# Side-chain swaps in a minibinder against a response regulator receiver

The target, a response regulator receiver from Bacteroidota: MPLPKKNFEVLIVDDDDMTVFLHQVYVKENEFHLDPKSFYNGKDAVEYFETYFNASKHYCVLLDINMPILNGWEFMDHIIEKGMNKNVSVIILTSSINTADREKAKHYDLVIDYIEKPLSSDYLSQLKTQDKMKAFF

The starting design, a 78-residue minibinder: MTYFERFRSLREQALAAARAKGGRMTEDSKKRFRQFLQVAEIMMRLAAKARREGIDLSELFENLIKSFSKKLREFAAE

Predicted starting complex, target first:
Amino acid sequence: MPLPKKNFEVLIVDDDDMTVFLHQVYVKENEFHLDPKSFYNGKDAVEYFETYFNASKHYCVLLDINMPILNGWEFMDHIIEKGMNKNVSVIILTSSINTADREKAKHYDLVIDYIEKPLSSDYLSQLKTQDKMKAFF
Amino acid sequence: MTYFERFRSLREQALAAARAKGGRMTEDSKKRFRQFLQVAEIMMRLAAKARREGIDLSELFENLIKSFSKKLREFAAE
Repeated sequence: MPLPKKNFEVLIVDDDDMTVFLHQVYVKENEFHLDPKSFYNGKDAVEYFETYFNASKHYCVLLDINMPILNGWEFMDHIIEKGMNKNVSVIILTSSINTADREKAKHYDLVIDYIEKPLSSDYLSQLKTQDKMKAFF
Repeated sequence: MTYFERFRSLREQALAAARAKGGRMTEDSKKRFRQFLQVAEIMMRLAAKARREGIDLSELFENLIKSFSKKLREFAAE
């Protein structure tokens, strides 16, 4: 049984259920993680971290910005406020690339990439080799 | 109809909706169209696998068909 091996978790945080489904499939099929966790707004994702955060783990968050209740920026602000950001790598996934959001993302140290939805198998393969990720693959 | 055939039909409906727009889709519409095709292809593959292996994914499939159909109707109406 593959446990949360390599002390690594993947969270998919996106309010679109078709996007969440697609990303769950790609994350599993590319062996990026066997059991990604999914949340449909930032508030539920924050509550997960507040309840289950473990400083021995690293969290890869596939994050939509435009979500109801608590948006992706507000989610990241909470992670930083709670001092959890050293354990979190965020990939921002957007339906449309825009310059203002790209510039804003640069001010978030936990953000490692800003890309257009949906994820692809090629992107996940490349992500496995990046410095912040490669220890877990 | 099998779930495979239902998802194949939804893919064909997405193609027809895109053709009806006559190639004047916005970039946002093109992205949503590509998502319909990607989801349908994956759902067809999962439906075939589930049937082969005797796995009951009917609740998942019905929920996704409902969501897909709703979003497709909205896309077509634009």

The site on the target was mostly helical, with a largely hydrophobic stretch (M18, T19, F21, L22, V25 and Y26) between the acidic D17 and E29. Around it lay D16, S95 and P118 in loops and E116 on a strand. The binder faced this surface with its second and third helices.

All structures and changes in binding described here were computed, not measured. Each step made one swap in the running best, initially the starting design.

## Step 1: K71M

The binder's K71, on helix 3, formed a salt bridge with target D16 and lay against M18. When it came to K71M, predicted binding got far worse. The variant could not be placed reliably on the target, so its contacts offered no explanation. Methionine may have suited this acidic edge poorly, but that need not mean the lysine's charge was essential.

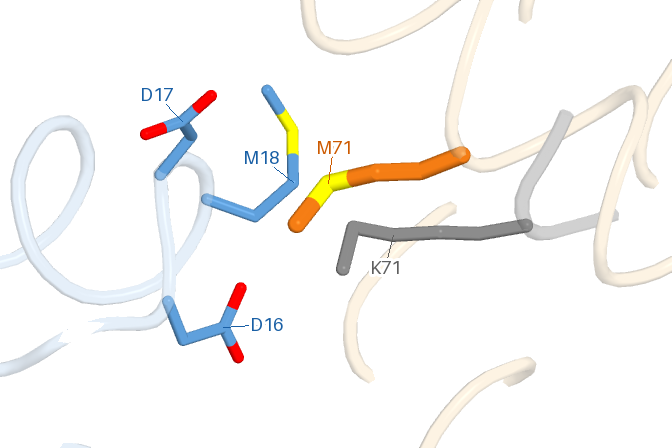
K71M beside target D16, D17 and M18, with the old side chain in gray, the new one in orange and target residues in blue. The close-ups each come from a single predicted structure, whose polar contacts are dashed; the text follows the consensus of the predictions, so the two can differ.

## Step 2: K31T

On binder helix 2, K31 made a salt bridge with target E116, rested against it, and hydrogen-bonded to the backbone of S95. Relative to the running best, K31T made the modelled interaction neither stronger nor weaker, and it was not kept. Threonine hydrogen-bonded to E116, which may have offset the lost contacts.

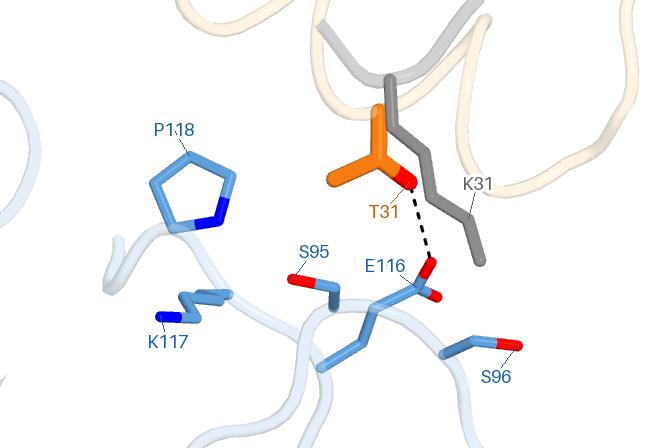
K31T with target S95, S96, E116, K117 and P118.

## Step 3: M43Y

M43, on binder helix 2, leaned on target F21. Had the binder taken on M43Y, the expected result would have been a large loss of binding. No dependable bound arrangement emerged, possibly because a rigid tyrosine ring needed more room than F21 left it.

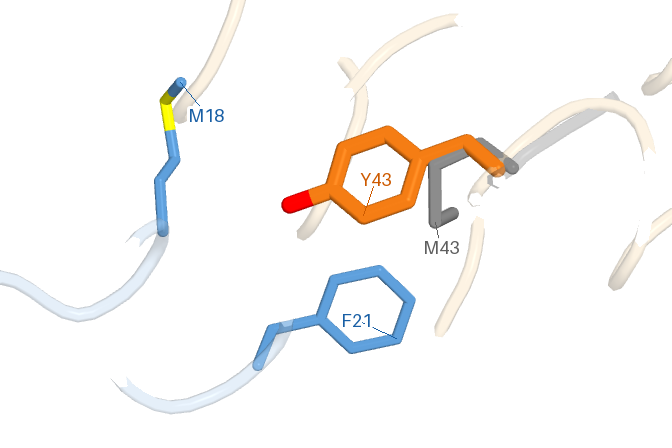
M43Y laid onto the earlier design's pose, with target M18 and F21.

## Step 4: Q38L

Q38, on binder helix 2, touched target L22. Q38L had essentially no effect on predicted binding, so the starting design stood. Leucine touched the same residue, and making that contact more hydrophobic apparently added little.

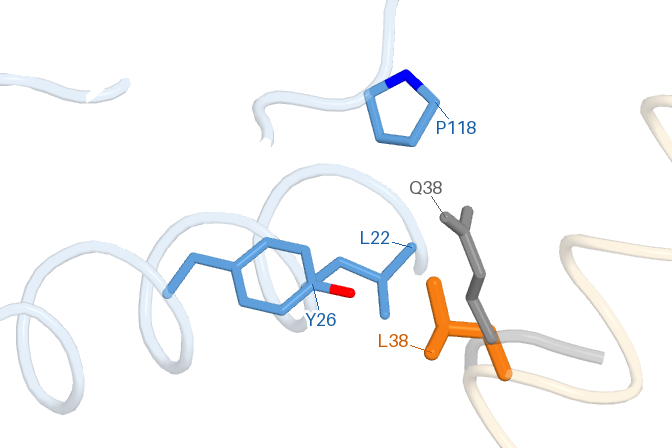
Q38L with target L22, Y26 and P118.

## Step 5: Q35F

Q35, on binder helix 2, hydrogen-bonded to target D16 and T19 and sat against M18. With Q35F, computed binding got far better, and the variant became the running best.

The new ring lay against target M18, T19 and L22. Elsewhere, binder S67 gained a contact with M18, and binder K31 lost its hydrogen bond to S95. Covering this nonpolar patch was probably worth more than the glutamine's hydrogen bonds, since polar groups must give up bonds to water in order to pair at an interface.

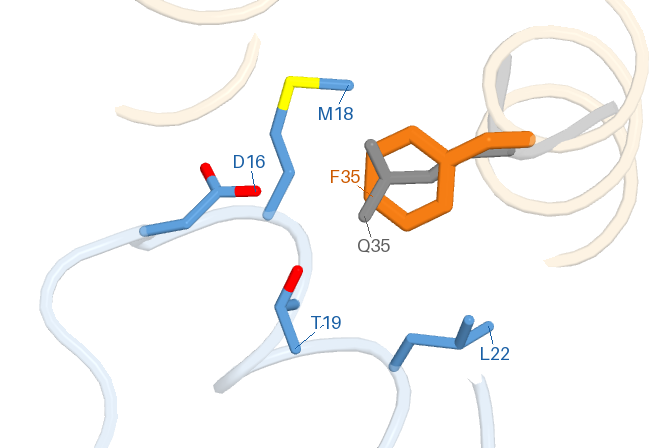
Q35F with target D16, M18, T19 and L22.

## Step 6: M43A

In the design now carrying F35, binder M43 still rested on target F21. Relative to the running best, M43A made the predicted interaction stronger, and it was carried forward. Alanine kept the F21 contact, while binder S67 lost touch with target M18. Taken with the tyrosine result, this suggested a tight space where a small side chain let the helix settle more easily.

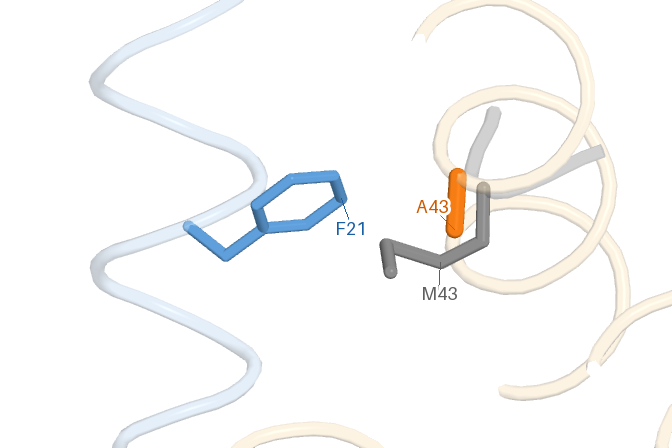
M43A with target F21.

## Step 7: A14L

A14, on binder helix 1, had no lasting contact with the target. Had A14L been adopted, the expected result would have been no real change in binding. Leucine did not engage the target either, probably because the position was too far away.

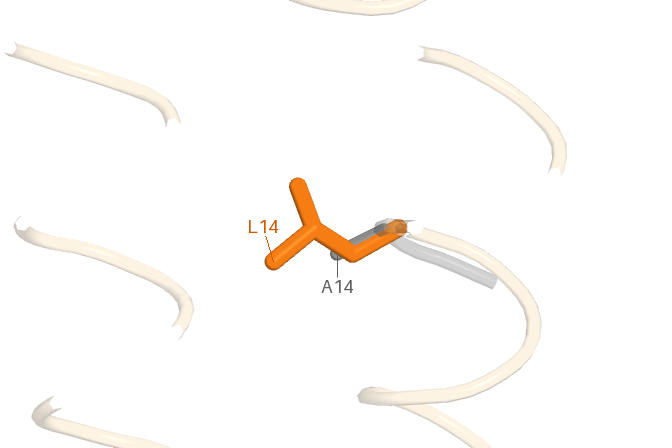
A14L, with no target residue near enough to draw.

## Step 8: V39E

V39, on binder helix 2, sat against target M18 and F21. V39E greatly weakened predicted binding, and the complex no longer had a well-defined geometry. The likely cause was a carboxylate in the hydrophobic middle of the interface, where it would have to shed water with no positive partner to compensate.

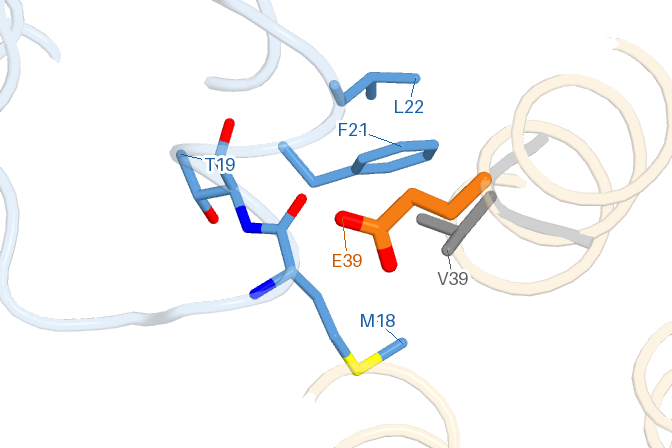
V39E laid onto the earlier design's pose, with target M18, T19, F21 and L22.

## Step 9: Q38W

In the running best, binder Q38 touched target L22 and hydrogen-bonded to Y26. When it came to Q38W, modelled binding got far worse. Tryptophan also hydrogen-bonded to Y26 and pressed against Y26 and P118, but it left L22. These contacts did not clearly explain so large a drop. Since leucine had been tolerated, the indole may have been too bulky to sit over L22.

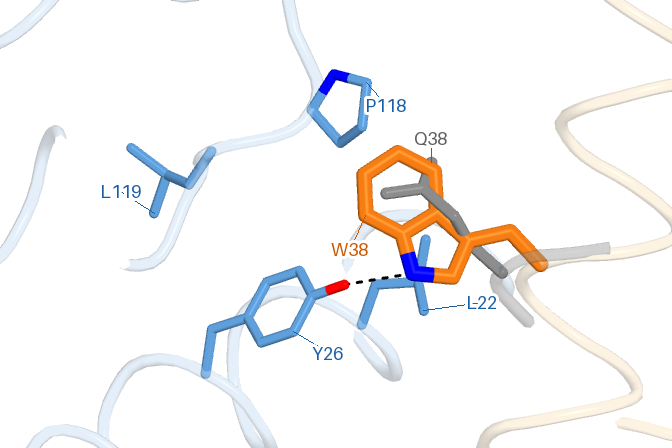
Q38W with target L22, Y26, P118 and L119.

## Step 10: S29Q

The binder's S29 lay on helix 2 without consistently touching the target. Relative to the running best, S29Q left the computed interaction about as strong as before, and it was dropped. The longer glutamine found no regular partner on the target either.

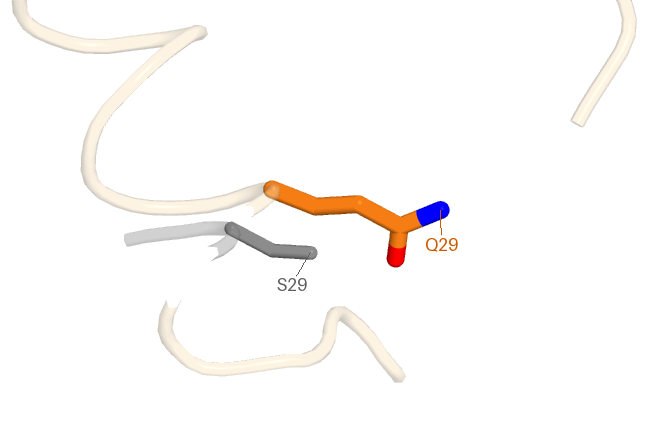
S29Q, with no target residue within drawing range.

## Step 11: A76L

A76, near the end of binder helix 3, made no persistent target contact. Had the binder taken on A76L, predicted binding would have been much the same. Leucine also stayed out of the interface, so its extra hydrophobic surface presumably had nothing on the target to cover.

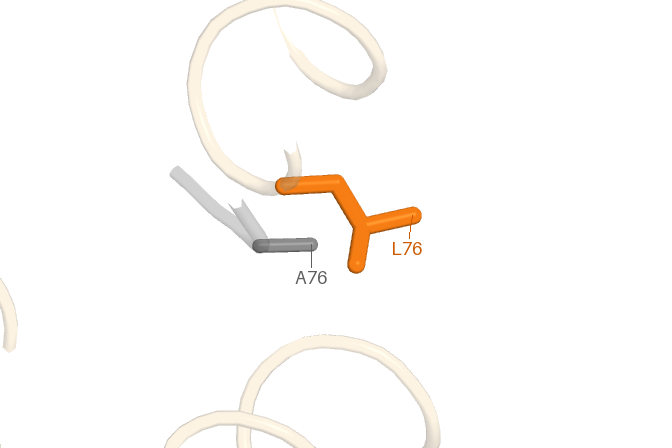
A76L, with no target residue close enough to show.

## Step 12: I42A

I42, on binder helix 2, touched target F21, L22, V25 and Y26. I42A improved predicted binding and joined Q35F and M43A in the running best.

Alanine reached only V25. Binder Q38 lost its hydrogen bond to target Y26, while binder K71 gained a salt bridge with target D17. The branched isoleucine may have been crowding the surface it touched, and alanine also favors helix formation. A broad set of contacts had not meant the best fit.

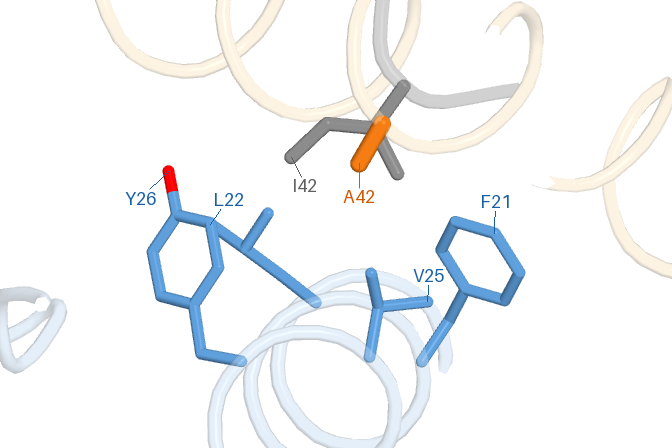
I42A with target F21, L22, V25 and Y26.

## Step 13: K71A

Binder K71 now formed salt bridges with target D16 and D17 and lay along M18. With K71A, predicted binding stayed about where it was, and lysine was retained. Alanine only grazed M18, and binder F36 lost its contact with that residue. The salt bridges thus seemed dispensable here. The earlier loss with methionine may have reflected that particular side chain or the different design it was placed in.

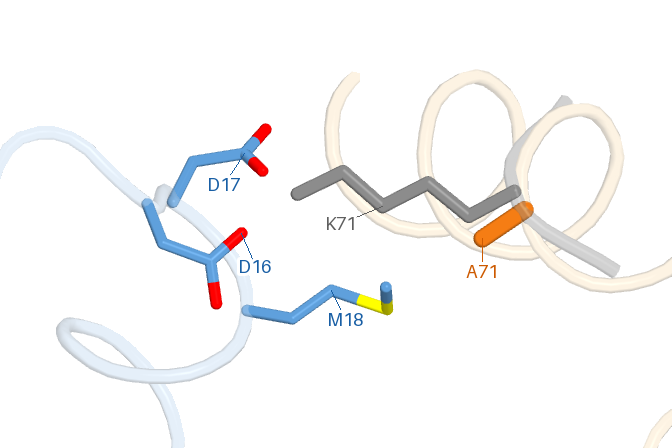
K71A with target D16, D17 and M18.

## Step 14: L60S

L60, on binder helix 3, touched target F21. Relative to the running best, L60S made the modelled interaction neither stronger nor weaker, and it was not kept. Serine had no lasting target contact, and binder V39 also came away from F21. Other binder residues around that ring may have covered it well enough.

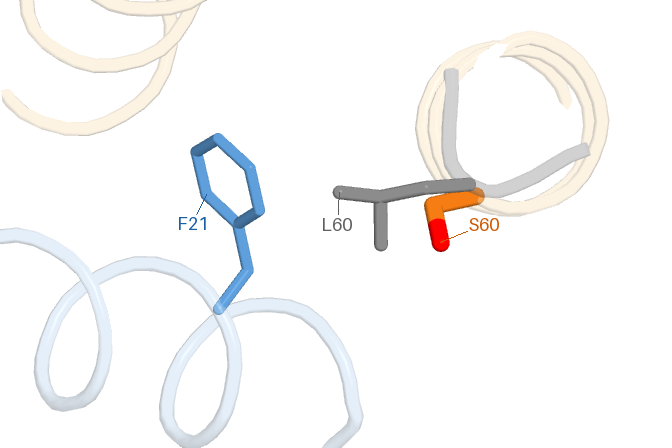
L60S with target F21.

## Step 15: L46E

L46, on binder helix 2, also rested against target F21. Had L46E been adopted, the expected result would have been little or no change in binding. Glutamate touched target F21 and V25 and brought its negative charge near that of E29. Binder V39 lost its F21 contact, and binder K71 its salt bridge to D17. Position 46 was probably nearer the rim than position 39, letting the charge stay in water.

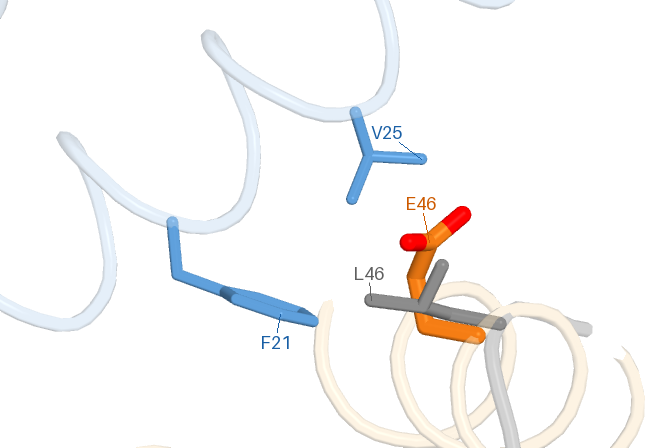
L46E with target F21 and V25.

## Step 16: G23S

G23 sat in a binder loop with no sustained target contact. G23S had no appreciable effect on computed binding and was set aside. Serine likewise stayed clear of the target.

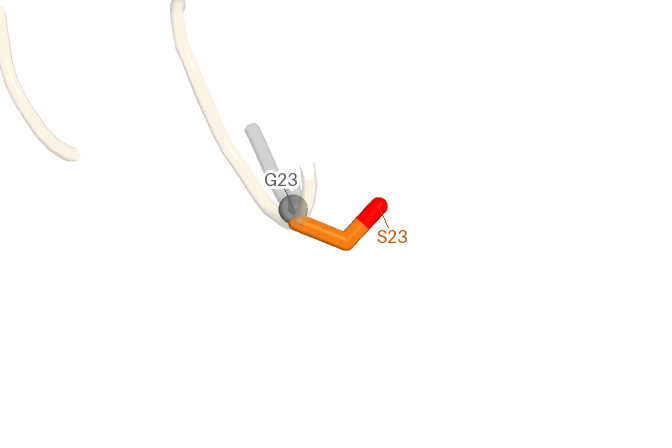
G23S, with no target residue near enough to appear.

## Step 17: A14L

Binder A14, on helix 1, still had no regular target contact in the design carrying A42. When it came to A14L in this setting, predicted binding stayed about level, and alanine remained. Leucine again stayed off the target. Binder Q38 regained its hydrogen bond to target Y26, while binder K71 lost its salt bridges to D16 and D17, suggesting that these polar contacts came and went with little net effect.

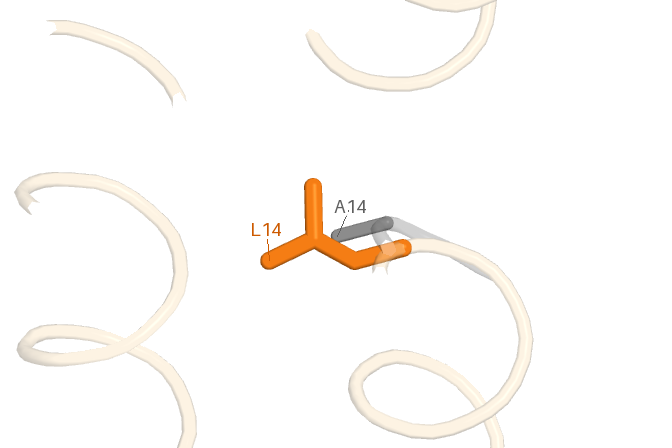
A14L, with no target residue close enough to include.

## Step 18: N63T

N63, on binder helix 3, only brushed target D17. Relative to the running best, N63T left the modelled interaction essentially unchanged, and it was not carried forward. Threonine met D17 just as lightly, probably too lightly to matter.

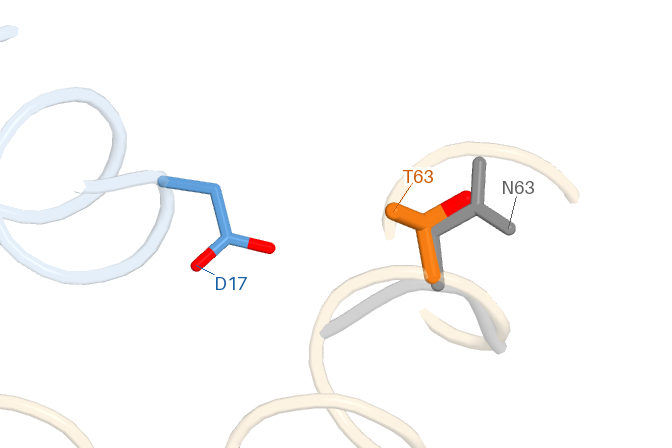
N63T with target D17.

## The design with Q35F, I42A and M43A

The best design overall: MTYFERFRSLREQALAAARAKGGRMTEDSKKRFRFFLQVAEAAMRLAAKARREGIDLSELFENLIKSFSKKLREFAAE

It carried Q35F, I42A and M43A, all on helix 2. Its predicted binding was far better than that of the starting design, and its interface was modelled with confidence.

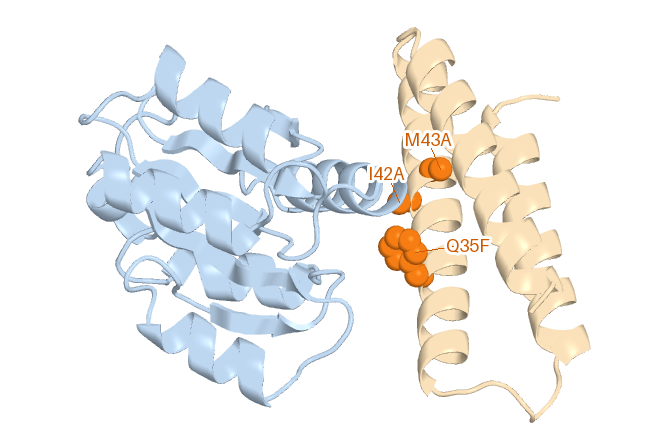
The whole final complex, with the target in pale blue, the binder in pale orange and the side chains that differ from the start as orange spheres.

## What this target wants from a binder

The predictions favored a close hydrophobic fit over target M18, F21, L22 and V25. On the binder, that meant phenylalanine at 35, which in the final design reached target M18, T19, L22 and P118. It also meant a nonpolar residue such as valine at 39, and small side chains at 42 and 43, facing target V25 and F21 respectively. Binder F36, L64 and F68 added cover for M18, while binder R45 and S67 paired with target E29 and D17, though none of these positions was varied.

The predictions argued against a negative charge at binder position 39, tyrosine at 43, tryptophan at 38 and, at least in the starting design, methionine at 71. They tolerated leucine at 38, alanine at 71 and the swaps tried at 31, 46, 60 and 63, and swaps away from the interface brought no gain. Overall, they favored matching side-chain size to the hydrophobic patch over preserving any particular polar contact around it.